How does an antibody grip a small surface that is greasy in one spot, charged in the next and nearly featureless between them? The target here is NrdH-redoxin from Thermoplasmata, a small protein of a family that carries electrons in redox reactions. On its helices, P34 and W35 offer nonpolar surface, while R38 adds a positive charge. Around them run loops: S30 to C33, Q71 to P75, and G86 with F87. The glycines there have no side chains to hold, so a binder must find shape and backbone instead.

The binder is an antibody Fv, one heavy-chain and one light-chain variable domain. Residues are numbered sequentially along each chain shown. Every structure and binding outcome below is computed; no measured affinity supports any of them.

Target sequence: MLRTDEVLSAKPLGEDGFSTGSSKVVIYTSEGCPWCARTKQYLKSKGVSFKEINVSKNPAAIQDMIRVSGQTGTPVTVIKGQAVVGFDTARLDALLG

Starting design: VH: QVQLVESGAEVKKPGSSVKVSCKASGGSSSFSNISWVRQAPGRGLEWMGRFDSNLGAANYAQNFPGRVTITADKSTSTVYMELRSLTSDDTAVYYCARLGDNLAFDVWGQGTMVTVSS VL: AIRMTQSPSTLSASVGDRVTITCRASQTIRNYLAWYQQKPGKAPKLLIYDASNLQSGVPSRFSGSGSGTEFTLTISSLQPDDFATYYCQQENYNSPSTFGQGTRLEIK

The two are predicted to dock like this:
Amino acid sequence: MLRTDEVLSAKPLGEDGFSTGSSKVVIYTSEGCPWCARTKQYLKSKGVSFKEINVSKNPAAIQDMIRVSGQTGTPVTVIKGQAVVGFDTARLDALLG
Amino acid sequence: QVQLVESGAEVKKPGSSVKVSCKASGGSSSFSNISWVRQAPGRGLEWMGRFDSNLGAANYAQNFPGRVTITADKSTSTVYMELRSLTSDDTAVYYCARLGDNLAFDVWGQGTMVTVSS
Amino acid sequence: AIRMTQSPSTLSASVGDRVTITCRASQTIRNYLAWYQQKPGKAPKLLIYDASNLQSGVPSRFSGSGSGTEFTLTISSLQPDDFATYYCQQENYNSPSTFGQGTRLEIK
């Protein structure tokens, strides 16, 4: 079923027939955000590389965060085009997995 | 290096309201995730609510139904707590406290004494 | 809301004693538990976070343990400065925080 895994679709396969190119993770954070800190710690504990966008230091990124998450709070973790709002390890694991 | 400074003590009549301020300063930390915690004389700590700038929302304890409003002014790094319909049971010290990255209140204001008496 | 219940409510002890204070949560809070010390007329002071991590500047005679629903604060050799009231507190994402009712540690 191609539509349920569109984030992973169309990626080039390696020589072993699998692709992990959809492992890119972005986390939107803000200054003084303890749940942002906890979410980053969780991702690190799972061996996940991520790009951090601190919206307090880069206000232009706030519109991108709202577009992907539908709201203005942090953290927002984007995995395979899907936004996880807040500290939600069940959803993070489901999308990483 | 982060400091929380609260507004001064208040004496109020029953039925009135009080609004306490908490100004954050110092360091790179913001005023986000400020909770209000009160303590009646000789009693324990009672969490009242928090402003969670990460969600753009406030969250309130059940034992203050409809009586507490927590707001923030980003331009002044100040969080406000308003408690309405005061009774003598609301006589207490009101603290603001910041939730740190360690998910604990690592910075506290000095406390604001609110006395409710007729 | 998650209820936090401390025991005992009051504890009498002497300098040098080992004391243990317990905190029980009405549902699992994993290790998201903090311990605070409060002296009269002062704001609470953070001692322990994440159930067992010692806050910077807190003497090593303080320790915390537990996970899930049961937690302890231990003072290995009580000092005069340790007579105070102790509170546990839980924090959870986008939900109410709660404190235990407190334990007053008094000089015997």
């Amino acid at each position: 079923m191609l539509r349920t895994d569109e984030v992973l679709s169309a990626k080039p396969l390696g020589e072993d027939g699998f692709s992990t190119g959809s492992s890119k993770v972005v986390i939107y954070t803000s200054e003084g955000c303890p749940w942002c800190a906890r979410t980053k710690q969780y991702l690190k504990s799972k061996g996940v590389s991520f790009k951090e966008i601190n919206v307090s230091k880069n206000p232009a990124a706030i519109q991108d965060m709202i577009r992907v998450s539908g709201q203005t709070g942090t953290p927002v973790t984007v995995i395979k085009g899907q936004a996880v709002v807040g500290f939600d390890t069940a959803r993070l694991d489901a999308l990483l997995g | 290096q982060v400091q929380l400074v609260e507004s001064g003590a208040e004496v109020k009549k029953p039925g009135s309201s009080v609004k306490v301020s908490c100004k954050a300063s110092g360091g790179s930390s913001s005023f986000s995730n400020i909770s209000w915690v009160r303590q009646a004389p000789g009693r324990g700590l009672e969490w009242m609510g928090r402003f969670d700038s990460n969600l753009g929302a406030a969250n309130y304890a059940q034992n203050f139904p409809g009586r507490v409003t927590i707001t923030a002014d980003k331009s002044t790094s100040t969080v406000y707590m308003e408690l309405r319909s005061l009774t003598s049971d609301d006589t207490a010290v009101y603290y603001c406290a910041r939730l740190g990255d360690n998910l604990a209140f690592d910075v506290w204001g000095q406390g604001t004494m609110v006395t409710v008496s007729s | 809301a998650i209820r936090m219940t401390q025991s005992p409510s009051t504890l009498s002890a002497s300098v040098g004693d080992r004391v243990t204070i317990t905190c029980r949560a009405s549902q699992t809070i994993r290790n998201y538990l903090a311990w605070y010390q409060q002296k009269p007329g002062k704001a609470p002071k953070l001692l322990i976070y994440d159930a067992s991590n010692l806050q910077s500047g807190v003497p090593s005679r303080f320790s915390g343990s537990g996970s899930g629903t049961e937690f302890t604060l231990t003072i290995s050799s009580l000092q005069p400065d340790d007579f105070a009231t102790y509170y546990c507190q839980q924090e959870n994402y986008n939900s109410p925080s709660t404190f235990g009712q407190g334990t007053r540690l008094e000089i015997k």

Each candidate changes the running best, which at first is the starting design. Try to answer each question before reading on.

## Candidate 1: light-chain Y93K

Light-chain Y93 sits in CDR-L3. What is the binding consequence of the Y93K substitution for the target?

Prediction: Reduced binding, so the starting design remains the running best. Y93 lies against the target's W35 and G86. K93 cannot be placed reliably in the model, so no replacement contacts can be read. A likely reason is that lysine swaps an aromatic ring for a charged, flexible chain where the target offers an aromatic surface.

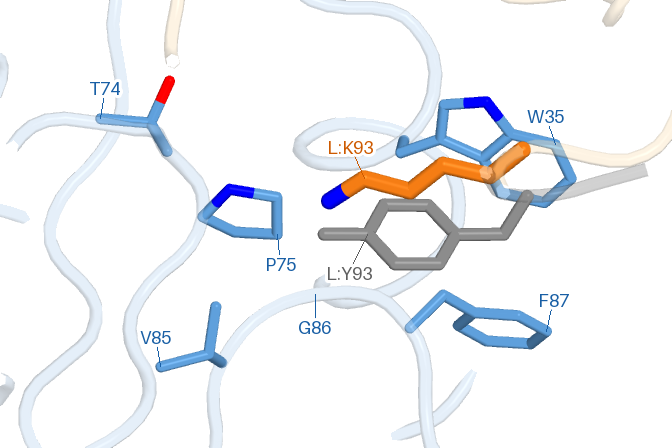
Light-chain Y93K laid onto the earlier design's pose, with target residues W35, T74, P75, V85, G86 and F87; the old side chain is gray, the new one orange and the target's residues blue. Dashes in these pictures mark polar contacts in a single prediction; the text follows the consensus of the predictions, so the two can differ.

## Candidate 2: heavy-chain L103D

Heavy-chain L103 is in CDR-H3. Is predicted binding to the target enhanced by the L103D substitution?

Prediction: No, diminished; the running best is unchanged. L103 covers the target's P34, W35 and R38. D103 instead forms salt bridges with K24 and K51, and the whole binder settles in a different pose. Probably the acid is drawn to the lysines and is poorly suited to the nonpolar surface that leucine covers. New salt bridges do not guarantee a better predicted complex.

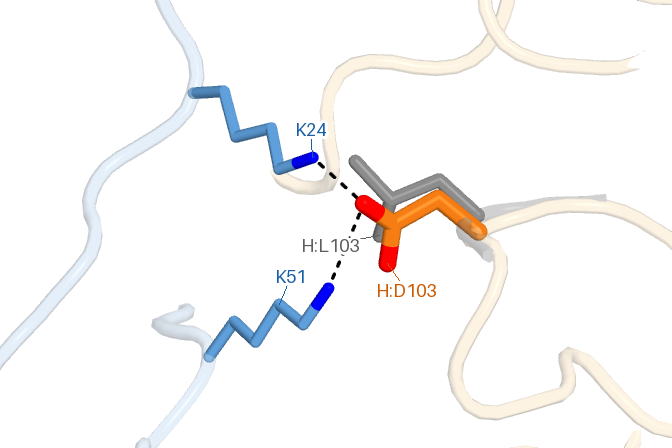
Heavy-chain L103D, with the old binder laid onto the new pose, beside target residues K24 and K51.

## Candidate 3: light-chain Y93L

Back to light-chain position 93, now with an uncharged side chain. Does Y93L bind the target more tightly than the running best does?

Prediction: No, far less tightly, and the running best stands. Y93 still begins against W35 and G86, but the model gives no dependable position for L93. Leucine is nonpolar, so greasiness alone does not seem to be enough here. The loss of the aromatic ring, common to this candidate and Y93K, is the plausible reason.

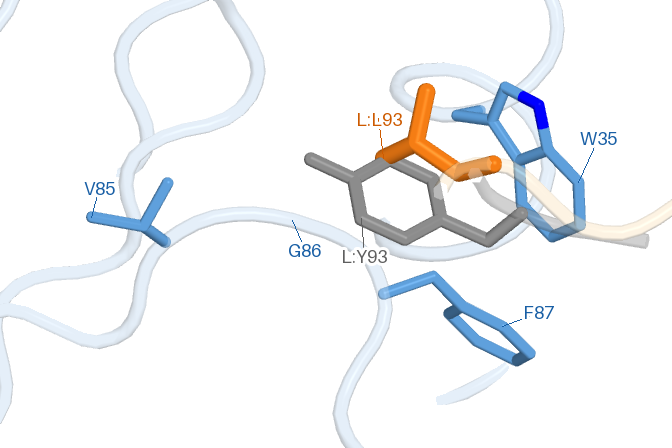
Light-chain Y93L near target residues W35, V85, G86 and F87.

## Candidate 4: heavy-chain N33I

Heavy-chain N33 is in CDR-H1. What does the N33I substitution do to binding?

Prediction: Enhanced binding, and I33 is carried forward in the new running best. The side chain of N33 hydrogen-bonds to the backbone of the target's G32 and also touches P34. I33 gives up the hydrogen bond but keeps P34, while light-chain Y93 gains contact with F87. Isoleucine's hydrocarbon side chain probably suits proline better than a polar amide does, enough to outweigh the lost bond.

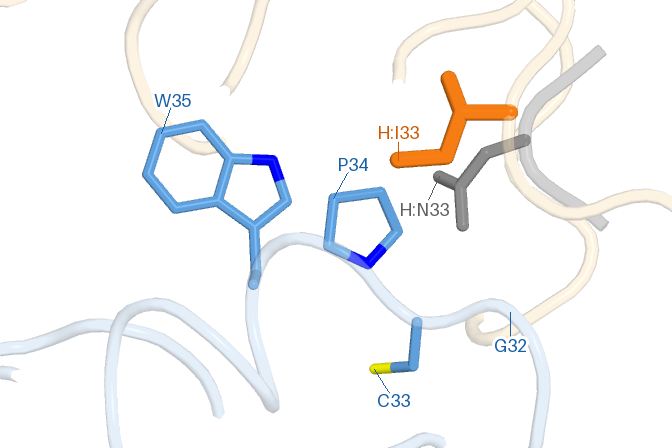
Heavy-chain N33I beside target residues G32, C33, P34 and W35.

## Candidate 5: heavy-chain N54F/D101M

Heavy-chain N54 is in CDR-H2 and D101 in CDR-H3. Is predicted binding enhanced when both become nonpolar, as N54F/D101M?

Prediction: No, strongly diminished; neither substitution is kept. N54 hydrogen-bonds to S30, lies against C33 and shares a backbone-to-backbone hydrogen bond with T74. D101 touches A37. Neither F54 nor M101 has a trustworthy modelled position, so the contacts do not explain the fall. Nor can this pair show which substitution is responsible.

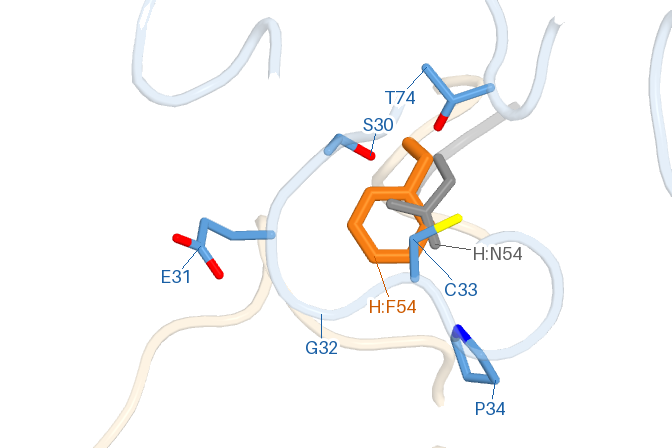
Heavy-chain N54F laid onto the earlier design's pose, with target residues S30, E31, G32, C33, P34 and T74.

## Candidate 6: heavy-chain N54F

Now the CDR-H2 substitution stands alone. Does N54F bind the target more tightly than the running best does?

Prediction: No, far less tightly, so N54 stays. Its contacts with S30, C33 and T74 are again replaced by a side chain the model cannot place with certainty. N54F is therefore sufficient for a large predicted loss in this background, though D101M remains untested alone. One possible reason is that the bulky ring does not fit the loops as they stand.

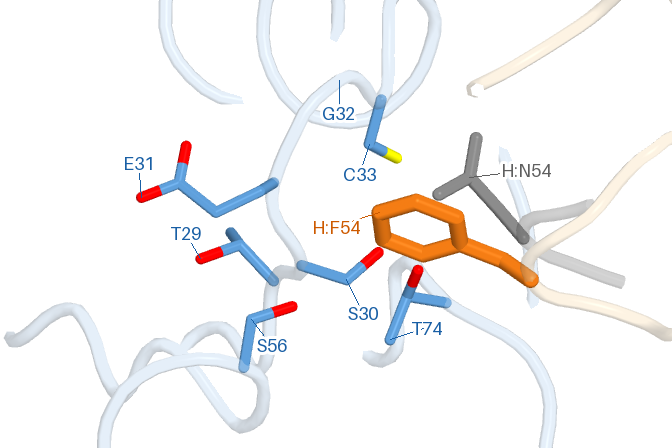
Heavy-chain N54F laid onto the earlier design's pose, with target residues T29, S30, E31, G32, C33, S56 and T74.

## Candidate 7: heavy-chain D101E/L103A

Two CDR-H3 positions change together, one keeping its charge and the other shrinking. What is the binding consequence of D101E/L103A?

Prediction: Reduced binding; the running best is retained. E101 moves from A37 to G32. A103 keeps contact with R38 and gains a backbone hydrogen bond to it, but loses P34 and W35. Heavy-chain I33 and L99 newly reach W35, and light-chain E91 forms a backbone hydrogen bond to R38. Against that, heavy-chain S32 lets go of G32 and N54 loses its hydrogen bond to S30. Alanine's small size may leave the nonpolar patch less well covered, but the two effects cannot be separated.

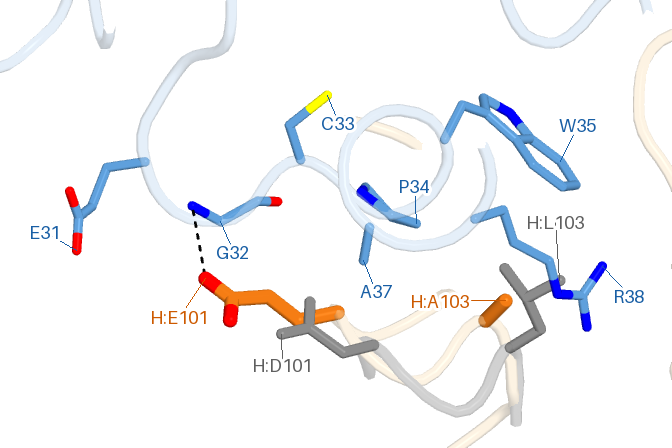
Heavy-chain D101E/L103A near target residues E31, G32, C33, P34, W35, A37 and R38.

## Candidate 8: heavy-chain N54F/A104G

N54F returns, this time with A104G in CDR-H3. Is predicted binding enhanced?

Prediction: Yes, enhanced, and both substitutions join the running best. F54 now lies across S30, G32, C33 and P34, and keeps the backbone-to-backbone hydrogen bond with T74. Heavy-chain D101 and N102 gain backbone hydrogen bonds to R38, while S32 loses its contacts with G32. Position 104 has no steady target contact before or after. Since N54F alone fares far worse in the same background, the gain depends on the pairing; glycine's smaller size may let the loop adjust. A104G alone is untested.

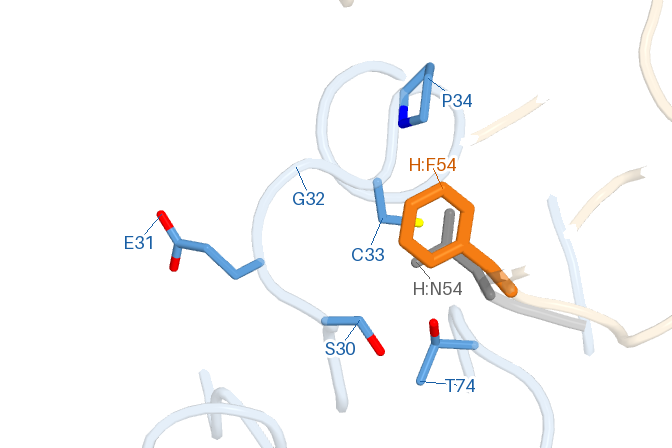
Heavy-chain N54F beside target residues S30, E31, G32, C33, P34 and T74.

## Candidate 9: heavy-chain L55M

Heavy-chain L55 is next door in CDR-H2. Does L55M bind the target more tightly than the running best does?

Prediction: Yes, more tightly, and M55 is carried forward. L55 only grazes the target's G73 and T74, whereas M55 makes firm contact with both. Methionine's longer, flexible nonpolar chain probably reaches this loop surface better.

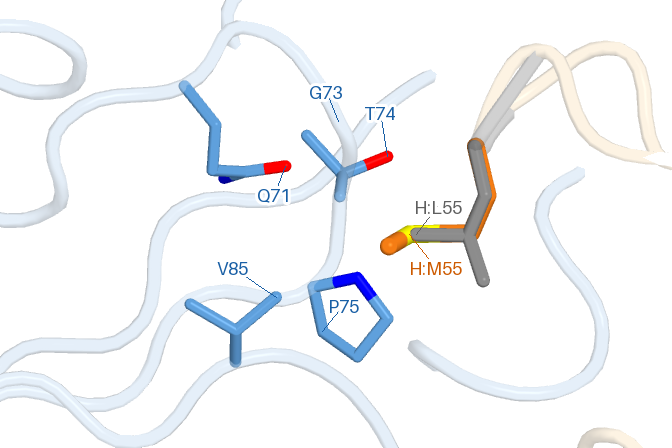
Heavy-chain L55M near target residues Q71, G73, T74, P75 and V85.

## Candidate 10: light-chain D50E

Light-chain D50 is in CDR-L2. What does lengthening this acid, as D50E, do to binding?

Prediction: Essentially unaltered binding, so D50 stays in the running best. D50 forms a salt bridge with the target's R38, and E50 forms the same one. Keeping the negative charge probably matters more here than the extra length.

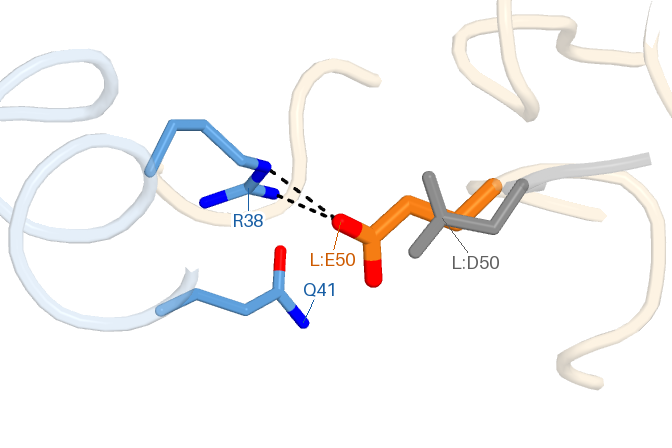
Light-chain D50E beside target residues R38 and Q41.

## Candidate 11: light-chain D50R

The same position now has its charge reversed. Is predicted binding enhanced by D50R?

Prediction: No, strongly diminished; D50 is retained. The salt bridge to R38 has no modelled successor, because R50's position is too uncertain to interpret. Arginine facing arginine would be expected to repel, which fits both this loss and the tolerance of glutamate.

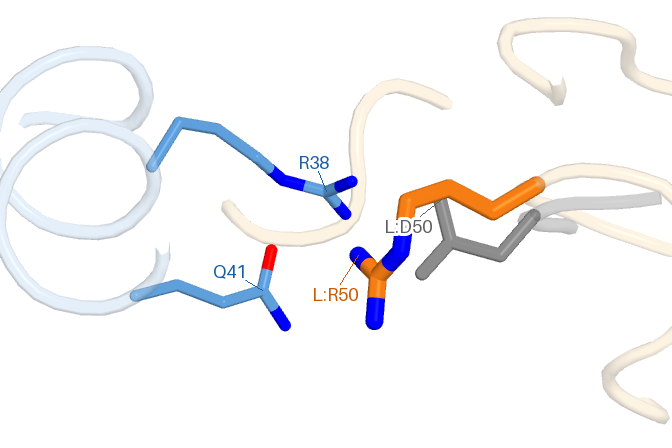
Light-chain D50R laid onto the earlier design's pose, with target residues R38 and Q41.

## Candidate 12: light-chain R30G

Light-chain R30 is in CDR-L1. Does R30G bind the target more tightly than the running best does?

Prediction: No, less tightly, and R30 stays. R30 hydrogen-bonds to the target's T89; G30 has no steady contact with the target. Heavy-chain D101 also loses its backbone hydrogen bond to R38, and light-chain Y32 loses W35. Glycine has no side chain to replace the lost polar contact, a likely part of the cost.

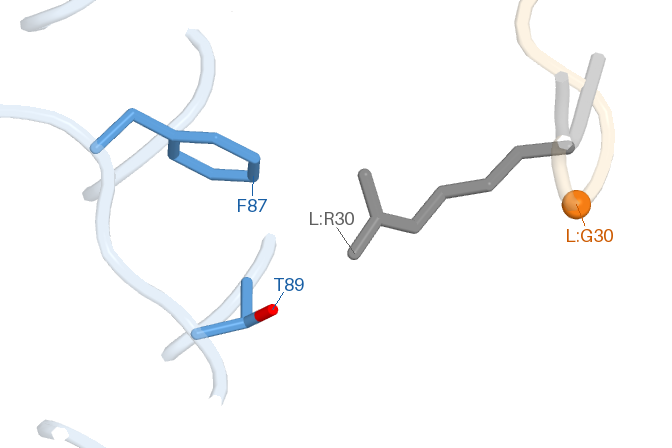
Light-chain R30G near target residues F87 and T89.

## Candidate 13: heavy-chain G100I

Heavy-chain G100 is in CDR-H3. What happens to binding when it gains a bulky side chain, as G100I?

Prediction: Strongly reduced binding; G100 is kept. Position 100 makes only marginal contact with P34 in either form. Around it, heavy-chain I33 gains W35, and L99 gains P34 and W35. Meanwhile D101 loses its backbone hydrogen bond to R38, and both heavy-chain L103 and light-chain Y32 lose W35. This mixed exchange does not clearly explain so large a fall; the added bulk may disturb the loop.

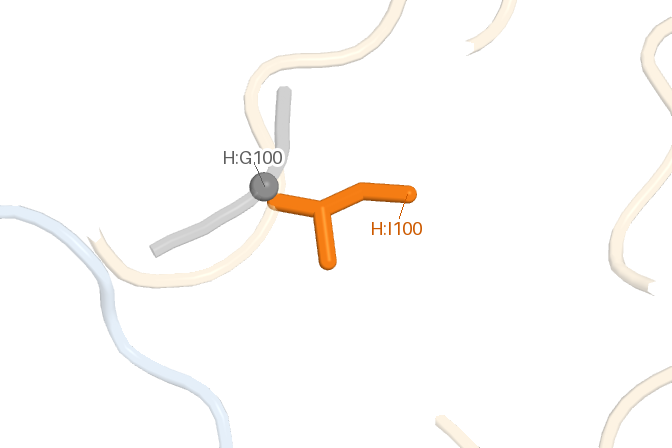
Heavy-chain G100I, with no target residue close enough to be drawn.

## Candidate 14: light-chain Y32K

Light-chain Y32 is in CDR-L1. Is predicted binding enhanced by Y32K?

Prediction: No, strongly diminished, and Y32 remains. Y32 touches the target's W35, R38 and F87, but K32 has no reliable modelled position. The substitution removes an aromatic ring from between aromatic neighbors and brings a positive charge towards R38, either of which could plausibly hurt.

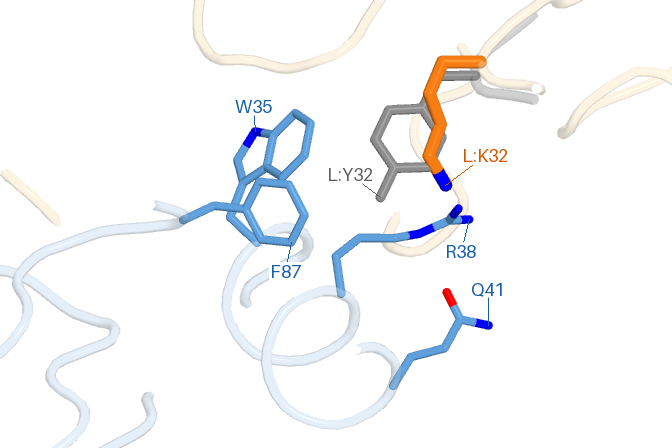
Light-chain Y32K laid onto the earlier design's pose, with target residues W35, R38, Q41 and F87.

## Candidate 15: light-chain R30I/Y93T

Two light-chain positions seen before change together. Does R30I/Y93T bind the target more tightly than the running best does?

Prediction: No, far less tightly; neither substitution is kept. I30 loses the hydrogen bond to T89. T93 still touches W35 and F87 but no longer G86, while heavy-chain M55 gains V85. Losing a polar contact at one position and an aromatic ring at the other is the likely cost, though the pair does not show how it is shared.

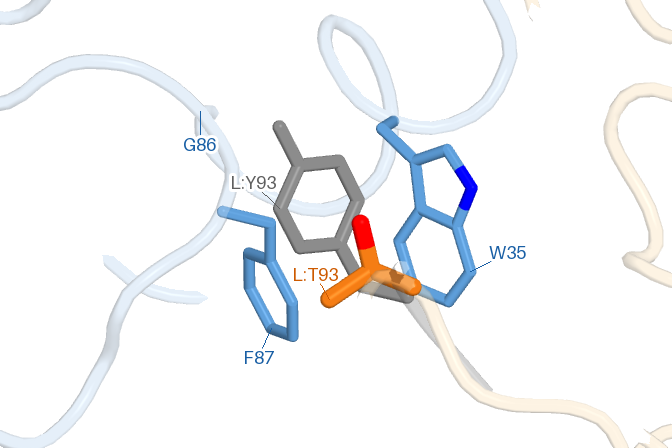
Light-chain Y93T beside target residues W35, G86 and F87.

## Candidate 16: heavy-chain D101M/light-chain Y93F

One substitution in each chain: D101M in CDR-H3 and Y93F in CDR-L3. What is the binding consequence?

Prediction: Enhanced binding, and both substitutions enter the running best. D101 gives up its backbone hydrogen bond to R38, while M101 gains contact with G32, C33 and P34. F93 keeps all of Y93's contacts: W35, G86 and F87. Methionine's nonpolar reach is a plausible source of the gain, but neither substitution is tested alone here.

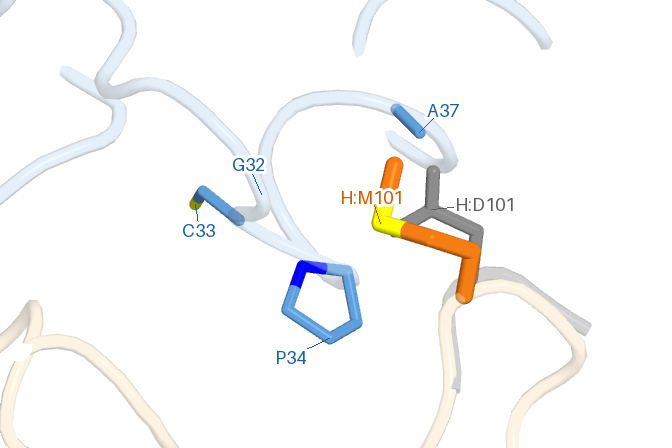
Heavy-chain D101M near target residues G32, C33, P34 and A37.

## The final design

The last running best is the overall best, predicted to bind far better than the starting design. It carries heavy-chain N33I/N54F/L55M/D101M/A104G and light-chain Y93F.

Final design: VH: QVQLVESGAEVKKPGSSVKVSCKASGGSSSFSIISWVRQAPGRGLEWMGRFDSFMGAANYAQNFPGRVTITADKSTSTVYMELRSLTSDDTAVYYCARLGMNLGFDVWGQGTMVTVSS VL: AIRMTQSPSTLSASVGDRVTITCRASQTIRNYLAWYQQKPGKAPKLLIYDASNLQSGVPSRFSGSGSGTEFTLTISSLQPDDFATYYCQQENFNSPSTFGQGTRLEIK

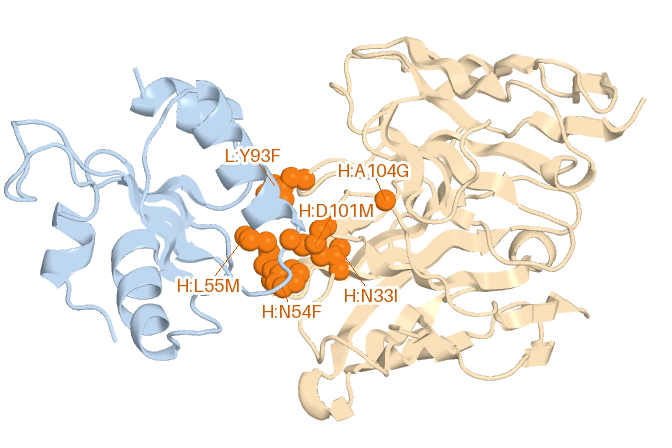
The whole final complex, with the target pale blue, the binder pale orange and the side chains that differ from the start shown as orange spheres.

## What this target wants from a binder

The predictions favor nonpolar heavy-chain side chains over the P34 region and its neighboring loops. Isoleucine suits position 33, and methionine suits 55, against G73 and T74. Phenylalanine at 54 is favored only alongside glycine at 104. Methionine at 101 looks promising, but its gain arrives together with light-chain Y93F. Leucine at 103 is worth keeping: aspartate fares worse, and so does alanine, though only in a pair. Position 100 is best left as glycine.

On the light chain, position 93 favors an aromatic ring against W35, G86 and F87. Tyrosine and phenylalanine both serve, whereas lysine and leucine fare worse, as does threonine in a pair. Tyrosine at 32 should stay. Position 50 needs a negative charge for R38, from either aspartate or glutamate. Arginine at 30 earns its place through T89; glycine there costs binding.

What to avoid, on these predictions, is positive charge at light-chain positions 32, 50 and 93, an acid at heavy-chain 103, and added bulk at heavy-chain 100. Bulk at heavy-chain 54 needs its partner substitution.